The target was the bacterial divalent-cation tolerance protein CutA: MSNNTDQLVEEGVLLVLVTCPMDQSEGIASSLLESKLAVCINIIPRVKSFYRWQGKVQQDNESLMLIKCSSDNYRALEESILDMHPYELPEIITVSVSGGLSDYLNWVLHPDKNKSE

The starting binder was a nanobody (VHH): QVQLQESGGGLVQPGGSLRLSCAASGFTFSDYQMSWVRQAPGEGREWVSYISVKLGLKYYARSVKGRFTIARDNVKNTLYLLMDSLKSDDTAVYYCARMIKAGFRRESSYHWGQGTQVTVSS

In silico complex, binder last:
Amino acid sequence: MSNNTDQLVEEGVLLVLVTCPMDQSEGIASSLLESKLAVCINIIPRVKSFYRWQGKVQQDNESLMLIKCSSDNYRALEESILDMHPYELPEIITVSVSGGLSDYLNWVLHPDKNKSE
Amino acid sequence: QVQLQESGGGLVQPGGSLRLSCAASGFTFSDYQMSWVRQAPGEGREWVSYISVKLGLKYYARSVKGRFTIARDNVKNTLYLLMDSLKSDDTAVYYCARMIKAGFRRESSYHWGQGTQVTVSS
Repeated sequence: MSNNTDQLVEEGVLLVLVTCPMDQSEGIASSLLESKLAVCINIIPRVKSFYRWQGKVQQDNESLMLIKCSSDNYRALEESILDMHPYELPEIITVSVSGGLSDYLNWVLHPDKNKSE
Repeated sequence: QVQLQESGGGLVQPGGSLRLSCAASGFTFSDYQMSWVRQAPGEGREWVSYISVKLGLKYYARSVKGRFTIARDNVKNTLYLLMDSLKSDDTAVYYCARMIKAGFRRESSYHWGQGTQVTVSS
């Protein structure tokens, strides 16, 4: 009954979506990887952001970070992003990964356990 | 009023070392992310390193990683950059900067010091 897909949904790989200024994204990404709070981060540059603020529609160009981490690391990951992020209210949202290539998802959950036995 | 005073620059030979200091006043130093930024003649500004507020998370540009160390002393309100194994490419004016977080808006702003010259030449 239990398999890697079921276990990953329960223990959880998270996709964490964070926008930031383009000149800040590599610094945040490097820090999260060096602290082992995230396993893989993709950076999409030049994302157009449209939002309502102070009664007006605003737009900006930002980077979007796609951060893969275990759910166990999320609280510490969020704290690290808040500490480094140039906004007082940054966009940080999560999506539970419902499935995927099981070897990849297992690597996200246990990045140091893929050595050959 | 906010003041950032850099010191410790100078002329040094390749392979040498320097310690830059930035004395801060006029604000609660421990509440702000602090950065070192450099500018060589005719070049844009390059982020060299920064250190975060609560967790002390550090960033280094690839060109300086392993050679430079950022540190802060919240008791003395002083930011440091320890520079080892200096190269001619490190020649620049080095600025201390205080980041001012934007609320919801994405553009952050900075208060800059006056800079200190570092020259690496034989």

The site on CutA ran from a helical surface carrying E79, S80, D83 and M84, through the loop from H85 to L89, to strands bearing Y51, W53 and E62. The nanobody's CDR2 lay against the helical surface, while its CDR3 followed the loop toward the strands. Numbering is sequential along each chain, with no antibody scheme applied.

All structures and effects described here are a model's predictions, plausible but untested by experiment. Each trial made one or more swaps in the working design, the best variant up to that point, and was compared with it.

## Trial 1: S52R/L57M

With S52R/L57M, the nanobody was predicted to bind much more weakly. Its S52 had hydrogen-bonded to target D83, and its L57 had rested against target S80 and M84. The variant could not be placed reliably. Arginine may have been too large for the serine's space, but neither swap was tested alone.

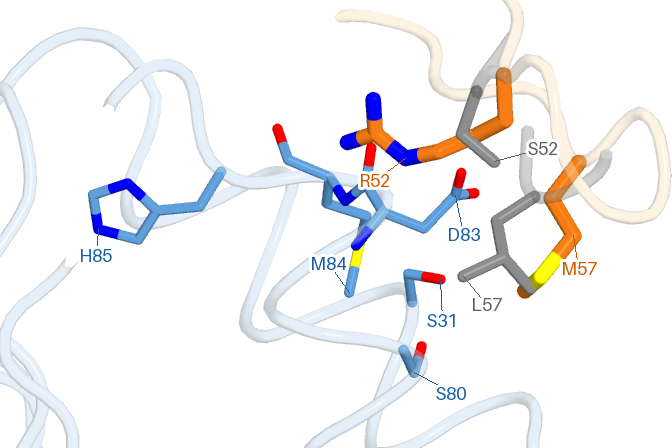
S52R/L57M near target S80, D83 and M84, with old side chains gray, new ones orange and target residues blue. Each close-up shows one of several predicted models, with close polar atoms joined by dashes; the text follows the consensus of the predictions, so the two can differ.

## Trial 2: V53R

V53R left predicted binding about the same and was not kept. The arginine preserved valine's backbone hydrogen bond to target D83 and added bonds to the target backbone at L82, D83 and H85. However, binder K101 lost its bond to target L82, and binder A102 its bonds to target P86 and E88, so gains and losses may have cancelled.

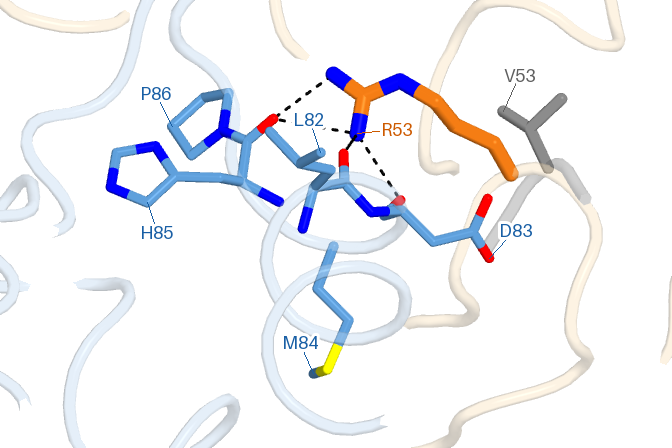
V53R beside target L82, D83 and H85.

## Trial 3: K54N/R105Y

The K54N/R105Y variant was predicted to bind far more weakly. Binder K54 had bonded through its backbone to target D83, while binder R105 had only grazed target Y51, D60 and Y87. No dependable pose emerged, and the old contacts explained little. Removing two positive charges near an acidic surface was one possible cause.

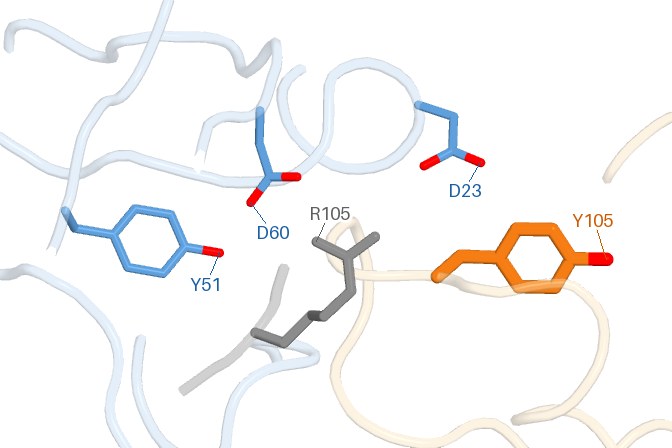
R105Y overlaid on the working design's pose, near target D23, Y51 and D60.

## Trial 4: L55S

On its own, L55S weakened predicted binding. The leucine had lain across target E79, S80 and D83, and the serine variant's position was uncertain. Even charged residues offer carbon atoms for a nonpolar neighbor to cover, and serine was probably too small and polar to take over that role.

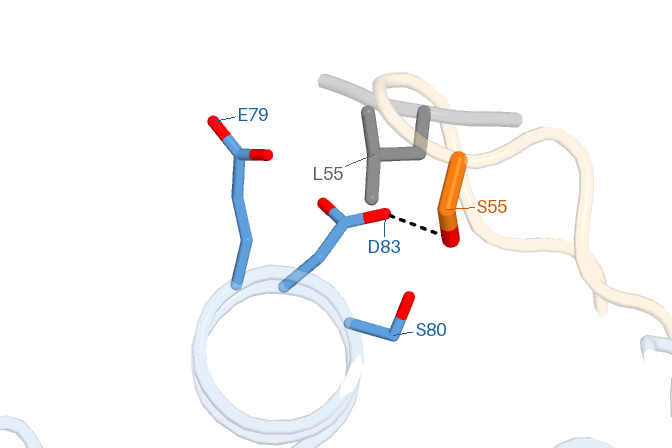
L55S beside target E79, S80 and D83.

## Trial 5: K54Y/Y59M/K101E/E107M

Together, K54Y/Y59M/K101E/E107M gave a design predicted to bind much more weakly. Of the replaced residues, K101 had been the most engaged, hydrogen-bonding to the target backbone at L82 and H85 and lying along P86, Y87 and E88. Glutamate cannot donate such bonds, which made it a suspect, but with four swaps and no trustworthy pose the cause stayed open.

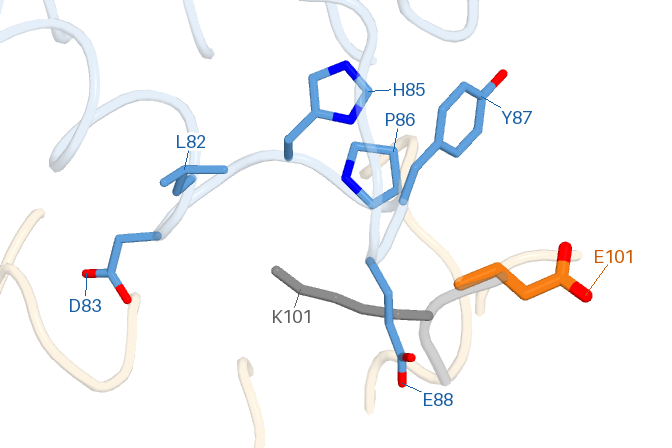
K101E overlaid on the working design's pose, near target L82, H85 and E88.

## Trial 6: G103E

G103E was predicted to make the nanobody bind more tightly, and it entered the working design. Glycine had only brushed the target loop. Glutamate rested against target W53 and formed a backbone-to-backbone hydrogen bond with target L89, while binder R105 gained a bond to target T19. No salt bridge appeared, so the benefit probably came from packing and a less flexible CDR3.

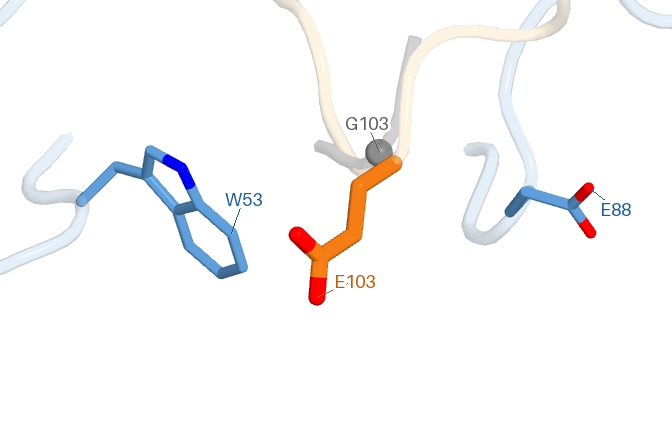
G103E beside target W53 and E88.

## Trial 7: K101R

With K101R, the design was predicted to bind more weakly. Lysine had bonded to the target backbone at L82 and H85. Arginine kept the H85 bond and added contact with target Y87, but traded L82 for D83. Since the charge was unchanged, lysine's compact tip may simply have fitted the end of this helix better.

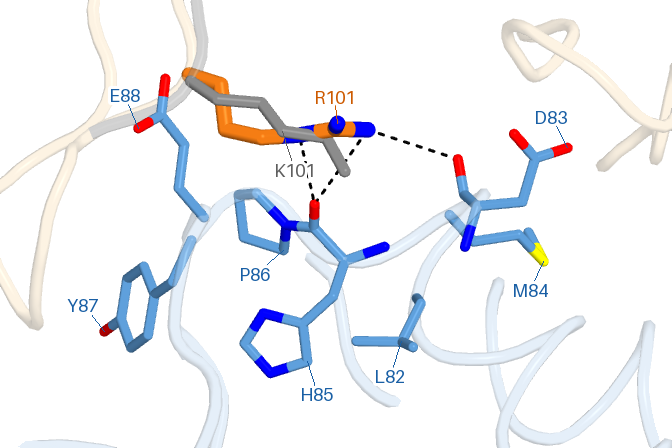
K101R among target L82, D83, H85 and Y87.

## Trial 8: R106G/S108P

Tighter binding was predicted for R106G/S108P, and both swaps were carried forward. By then binder R106 made only glancing contacts, so glycine gave up little. Proline replaced serine's hydrogen bond to the backbone of target P86 with packing against that residue. Binder K101 gained contact with target Y87 and binder E103 a backbone bond with target E88, although binder R105 lost one to target Y51. Flexible glycine and rigid proline may together have seated CDR3 better.

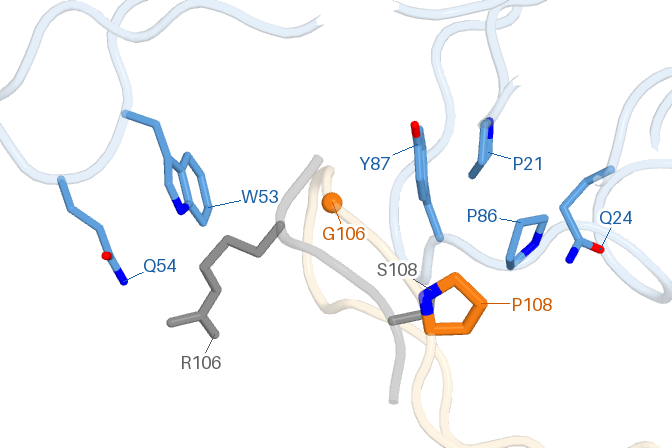
R106G/S108P near target P21, P86 and Y87.

## Trial 9: L57N/F104K

The L57N/F104K variant was predicted to bind more weakly. Asparagine added hydrogen bonds to target S31 and S80. Lysine bonded to target Q58 and stayed against W53, but gave up phenylalanine's packing with target Y51 and L89. Binder E103 also lost its hold on target W53, E88 and L89. These losses apparently outweighed the gains, which included new contacts from binder R105.

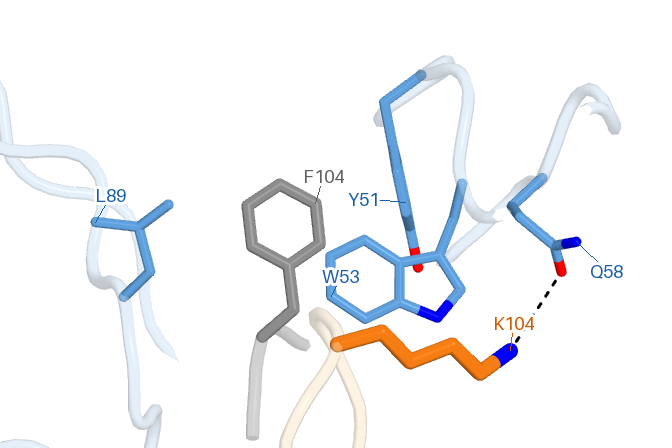
F104K among target Y51, W53, Q58 and L89.

## Trial 10: L55N/F104W/R105Q/Y110N

Predicted binding fell sharply with L55N/F104W/R105Q/Y110N, and the model found no reliable placement. In the working design, R105 formed salt bridges with target E62 and E91, which neutral glutamine could not reproduce. The other swaps altered packing residues at both ends of the site and removed the tyrosine bonded to target Q24, so any of them could have contributed.

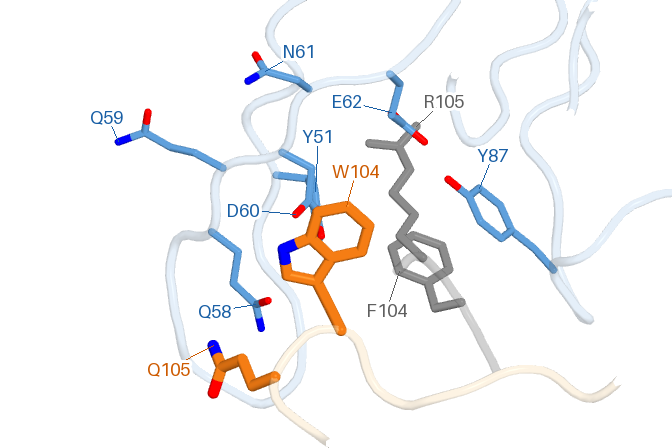
F104W/R105Q overlaid on the working design's pose, near target Y51, E62 and Y87.

## Trial 11: Q33N/V53R/F104I/R105K

Carrying Q33N/V53R/F104I/R105K, the nanobody was predicted to bind more tightly and became the working design. Binder N33 bonded to the backbone of target D83, which glutamine had hardly reached, while position 53 remained peripheral. Binder K105 kept arginine's salt bridges and added contact with target S49. Isoleucine retained only target W53 from phenylalanine's partners. Elsewhere, binder Y50 and Y59 gained hydrogen bonds to target M84 and Q24, respectively. The gain could not be assigned to any one swap.

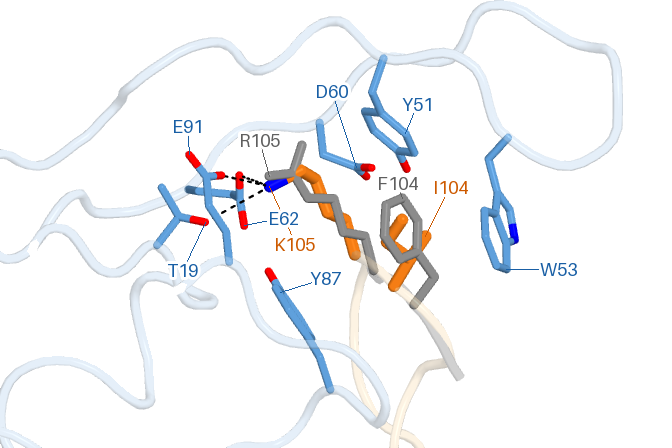
F104I/R105K near target T19, W53, E62 and E91.

## Trial 12: N33H/M99E

N33H/M99E produced a variant predicted to bind far more weakly. Histidine bonded to the target backbone at H85 instead of D83, and glutamate exchanged methionine's packing against target P86 for a bond to target Q24. Despite some new contacts elsewhere, binder L55 lost touch with target E79 and S80, and binder Y59 lost its bond to Q24. The pair may have loosened CDR2.

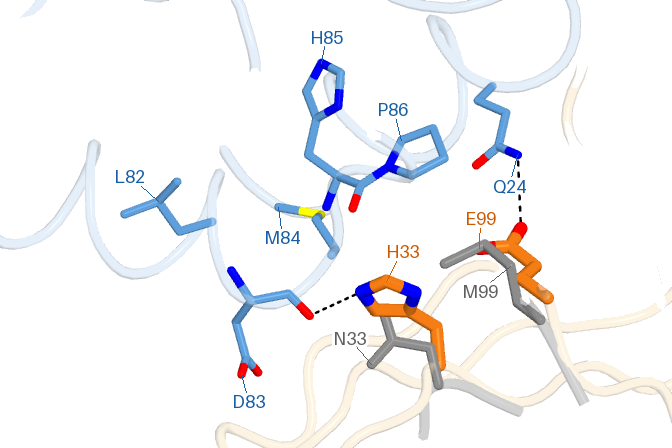
N33H/M99E near target Q24, D83, H85 and P86.

## Trial 13: L55H/Y59S/E103Y/K105I

Much weaker binding was predicted for L55H/Y59S/E103Y/K105I. Histidine gained a bond to target E79 but left S80, and serine lost the bond to target Q24. The new tyrosine kept the backbone bonds to the target loop and packed more broadly. Isoleucine, however, lost lysine's salt bridges to target E62 and E91 and its bond to T19, plausibly the largest cost.

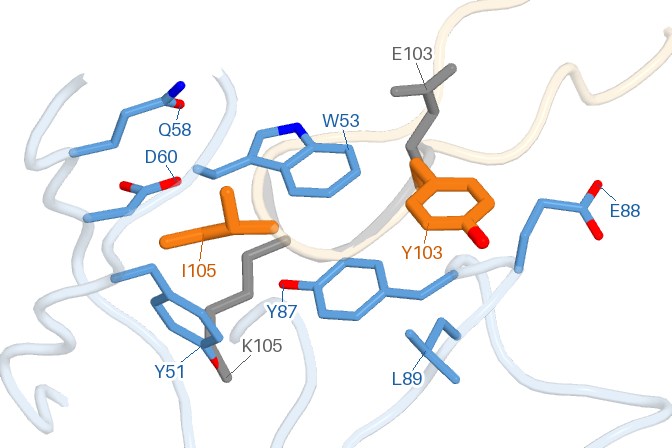
E103Y/K105I near target Y51, W53, D60 and E88.

## Trial 14: L55K/G106Y

With L55K/G106Y, the design was predicted to bind much more weakly. Lysine formed a salt bridge with target E79 and exchanged packing against S80 for a hydrogen bond. Tyrosine bonded to target W53 and Q54, beyond glycine's reach, while binder K105 lost contact with target S49. These contacts did not readily explain so large a drop, though new polar bonds often fail to repay the cost of displacing water.

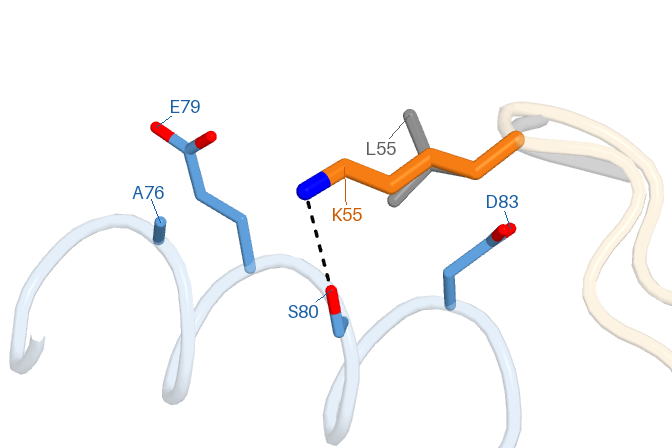
L55K beside target E79, S80 and D83.

## Trial 15: K101I/E103A

The K101I/E103A variant was predicted to bind far more weakly. Isoleucine still lay along target P86, Y87 and E88, but could not make lysine's bonds to the target backbone. Alanine kept the backbone pairing with target E88 and L89, but no longer reached W53. This suggested that the lysine's tip, the glutamate's length, or both mattered.

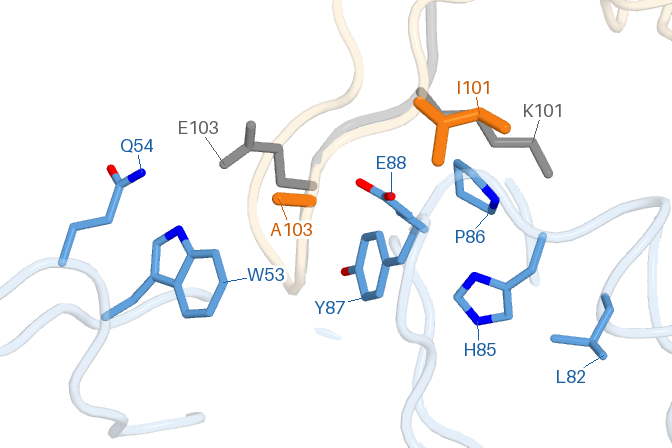
K101I/E103A near target W53, L82, H85 and E88.

## Trial 16: S52R/K105L

S52R/K105L greatly weakened predicted binding and left the pose unresolved. Binder S52 had fitted against target D83 and M84, and binder K105 had paired with target E62 and E91. Crowding at the first position and lost charge at the second were both reasonable explanations, consistent with trials 1 and 13.

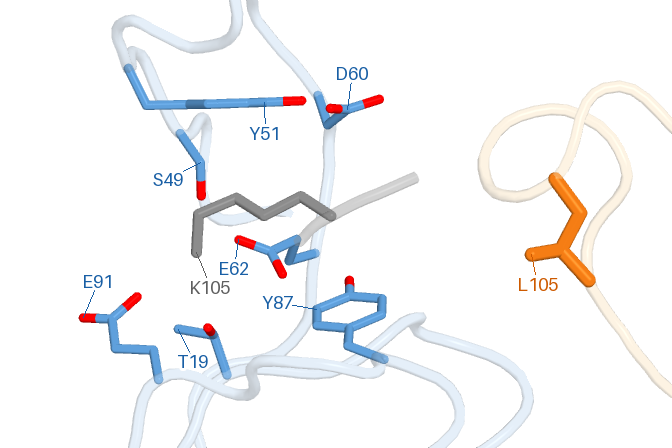
K105L overlaid on the working design's pose, near target T19, E62 and E91.

## Trial 17: M99E/K101R/I104F/E107Q

The M99E/K101R/I104F/E107Q variant was predicted to bind about as tightly as the working design, which stayed in place. Arginine lost lysine's bonds to the target backbone, and binder Y59, E103 and K105 also shed contacts. Possibly in compensation, phenylalanine regained target Y51 and L89, and glutamine removed a negative charge near target D23. Here the new glutamate kept methionine's contact with target P86, unlike in trial 12.

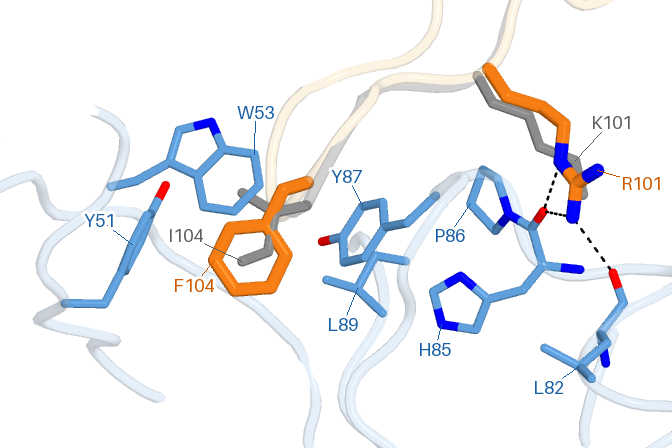
K101R/I104F near target Y51, W53, P86 and L89.

## The final design and its interface

The best design overall came from trial 11 and was predicted to bind far more tightly than the start. It carried Q33N/V53R/G103E/F104I/R105K/R106G/S108P.

Its sequence was: QVQLQESGGGLVQPGGSLRLSCAASGFTFSDYNMSWVRQAPGEGREWVSYISRKLGLKYYARSVKGRFTIARDNVKNTLYLLMDSLKSDDTAVYYCARMIKAEIKGEPSYHWGQGTQVTVSS

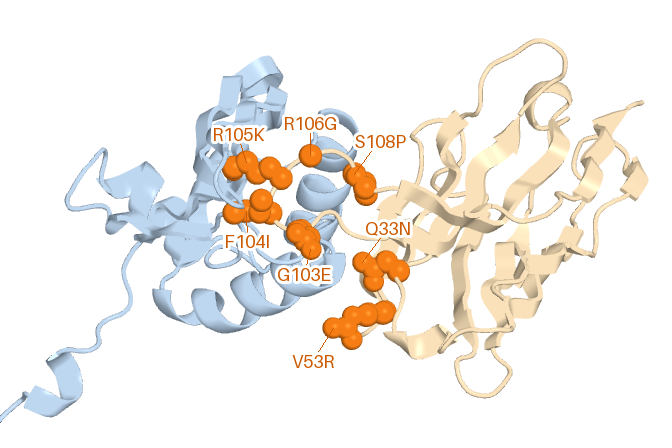
The whole final complex, with the target pale blue, the binder pale orange and side chains that differ from the start as orange spheres.

Against CutA's helical surface, the predictions favored a small hydrogen-bonding residue at binder position 52, facing target D83, and leucines at 55 and 57 covering the helix. The evidence was strongest for L55, since every variant with a polar or charged replacement fared worse. Binder N33, Y50, Y59 and Y110 supplied surrounding hydrogen bonds.

Along the target loop and strands, they favored lysine at binder position 101 to reach backbone oxygens, and glutamate over glycine at 103, resting on target W53 while the backbones paired. Binder position 104 suited a hydrophobic residue, phenylalanine or isoleucine, and 105 a positive one facing target E62 and E91. Glycine at 106 and proline at 108 were favored as a pair. The preferences at 104 through 108 rested on combined swaps and were therefore less certain.

The predictions argued against bulk at binder position 52, polarity at 55, and loss of positive charge at 101 or 105. They also gave little reward for new hydrogen bonds that came at the expense of existing packing or the backbone pairing between CDR3 and the target loop.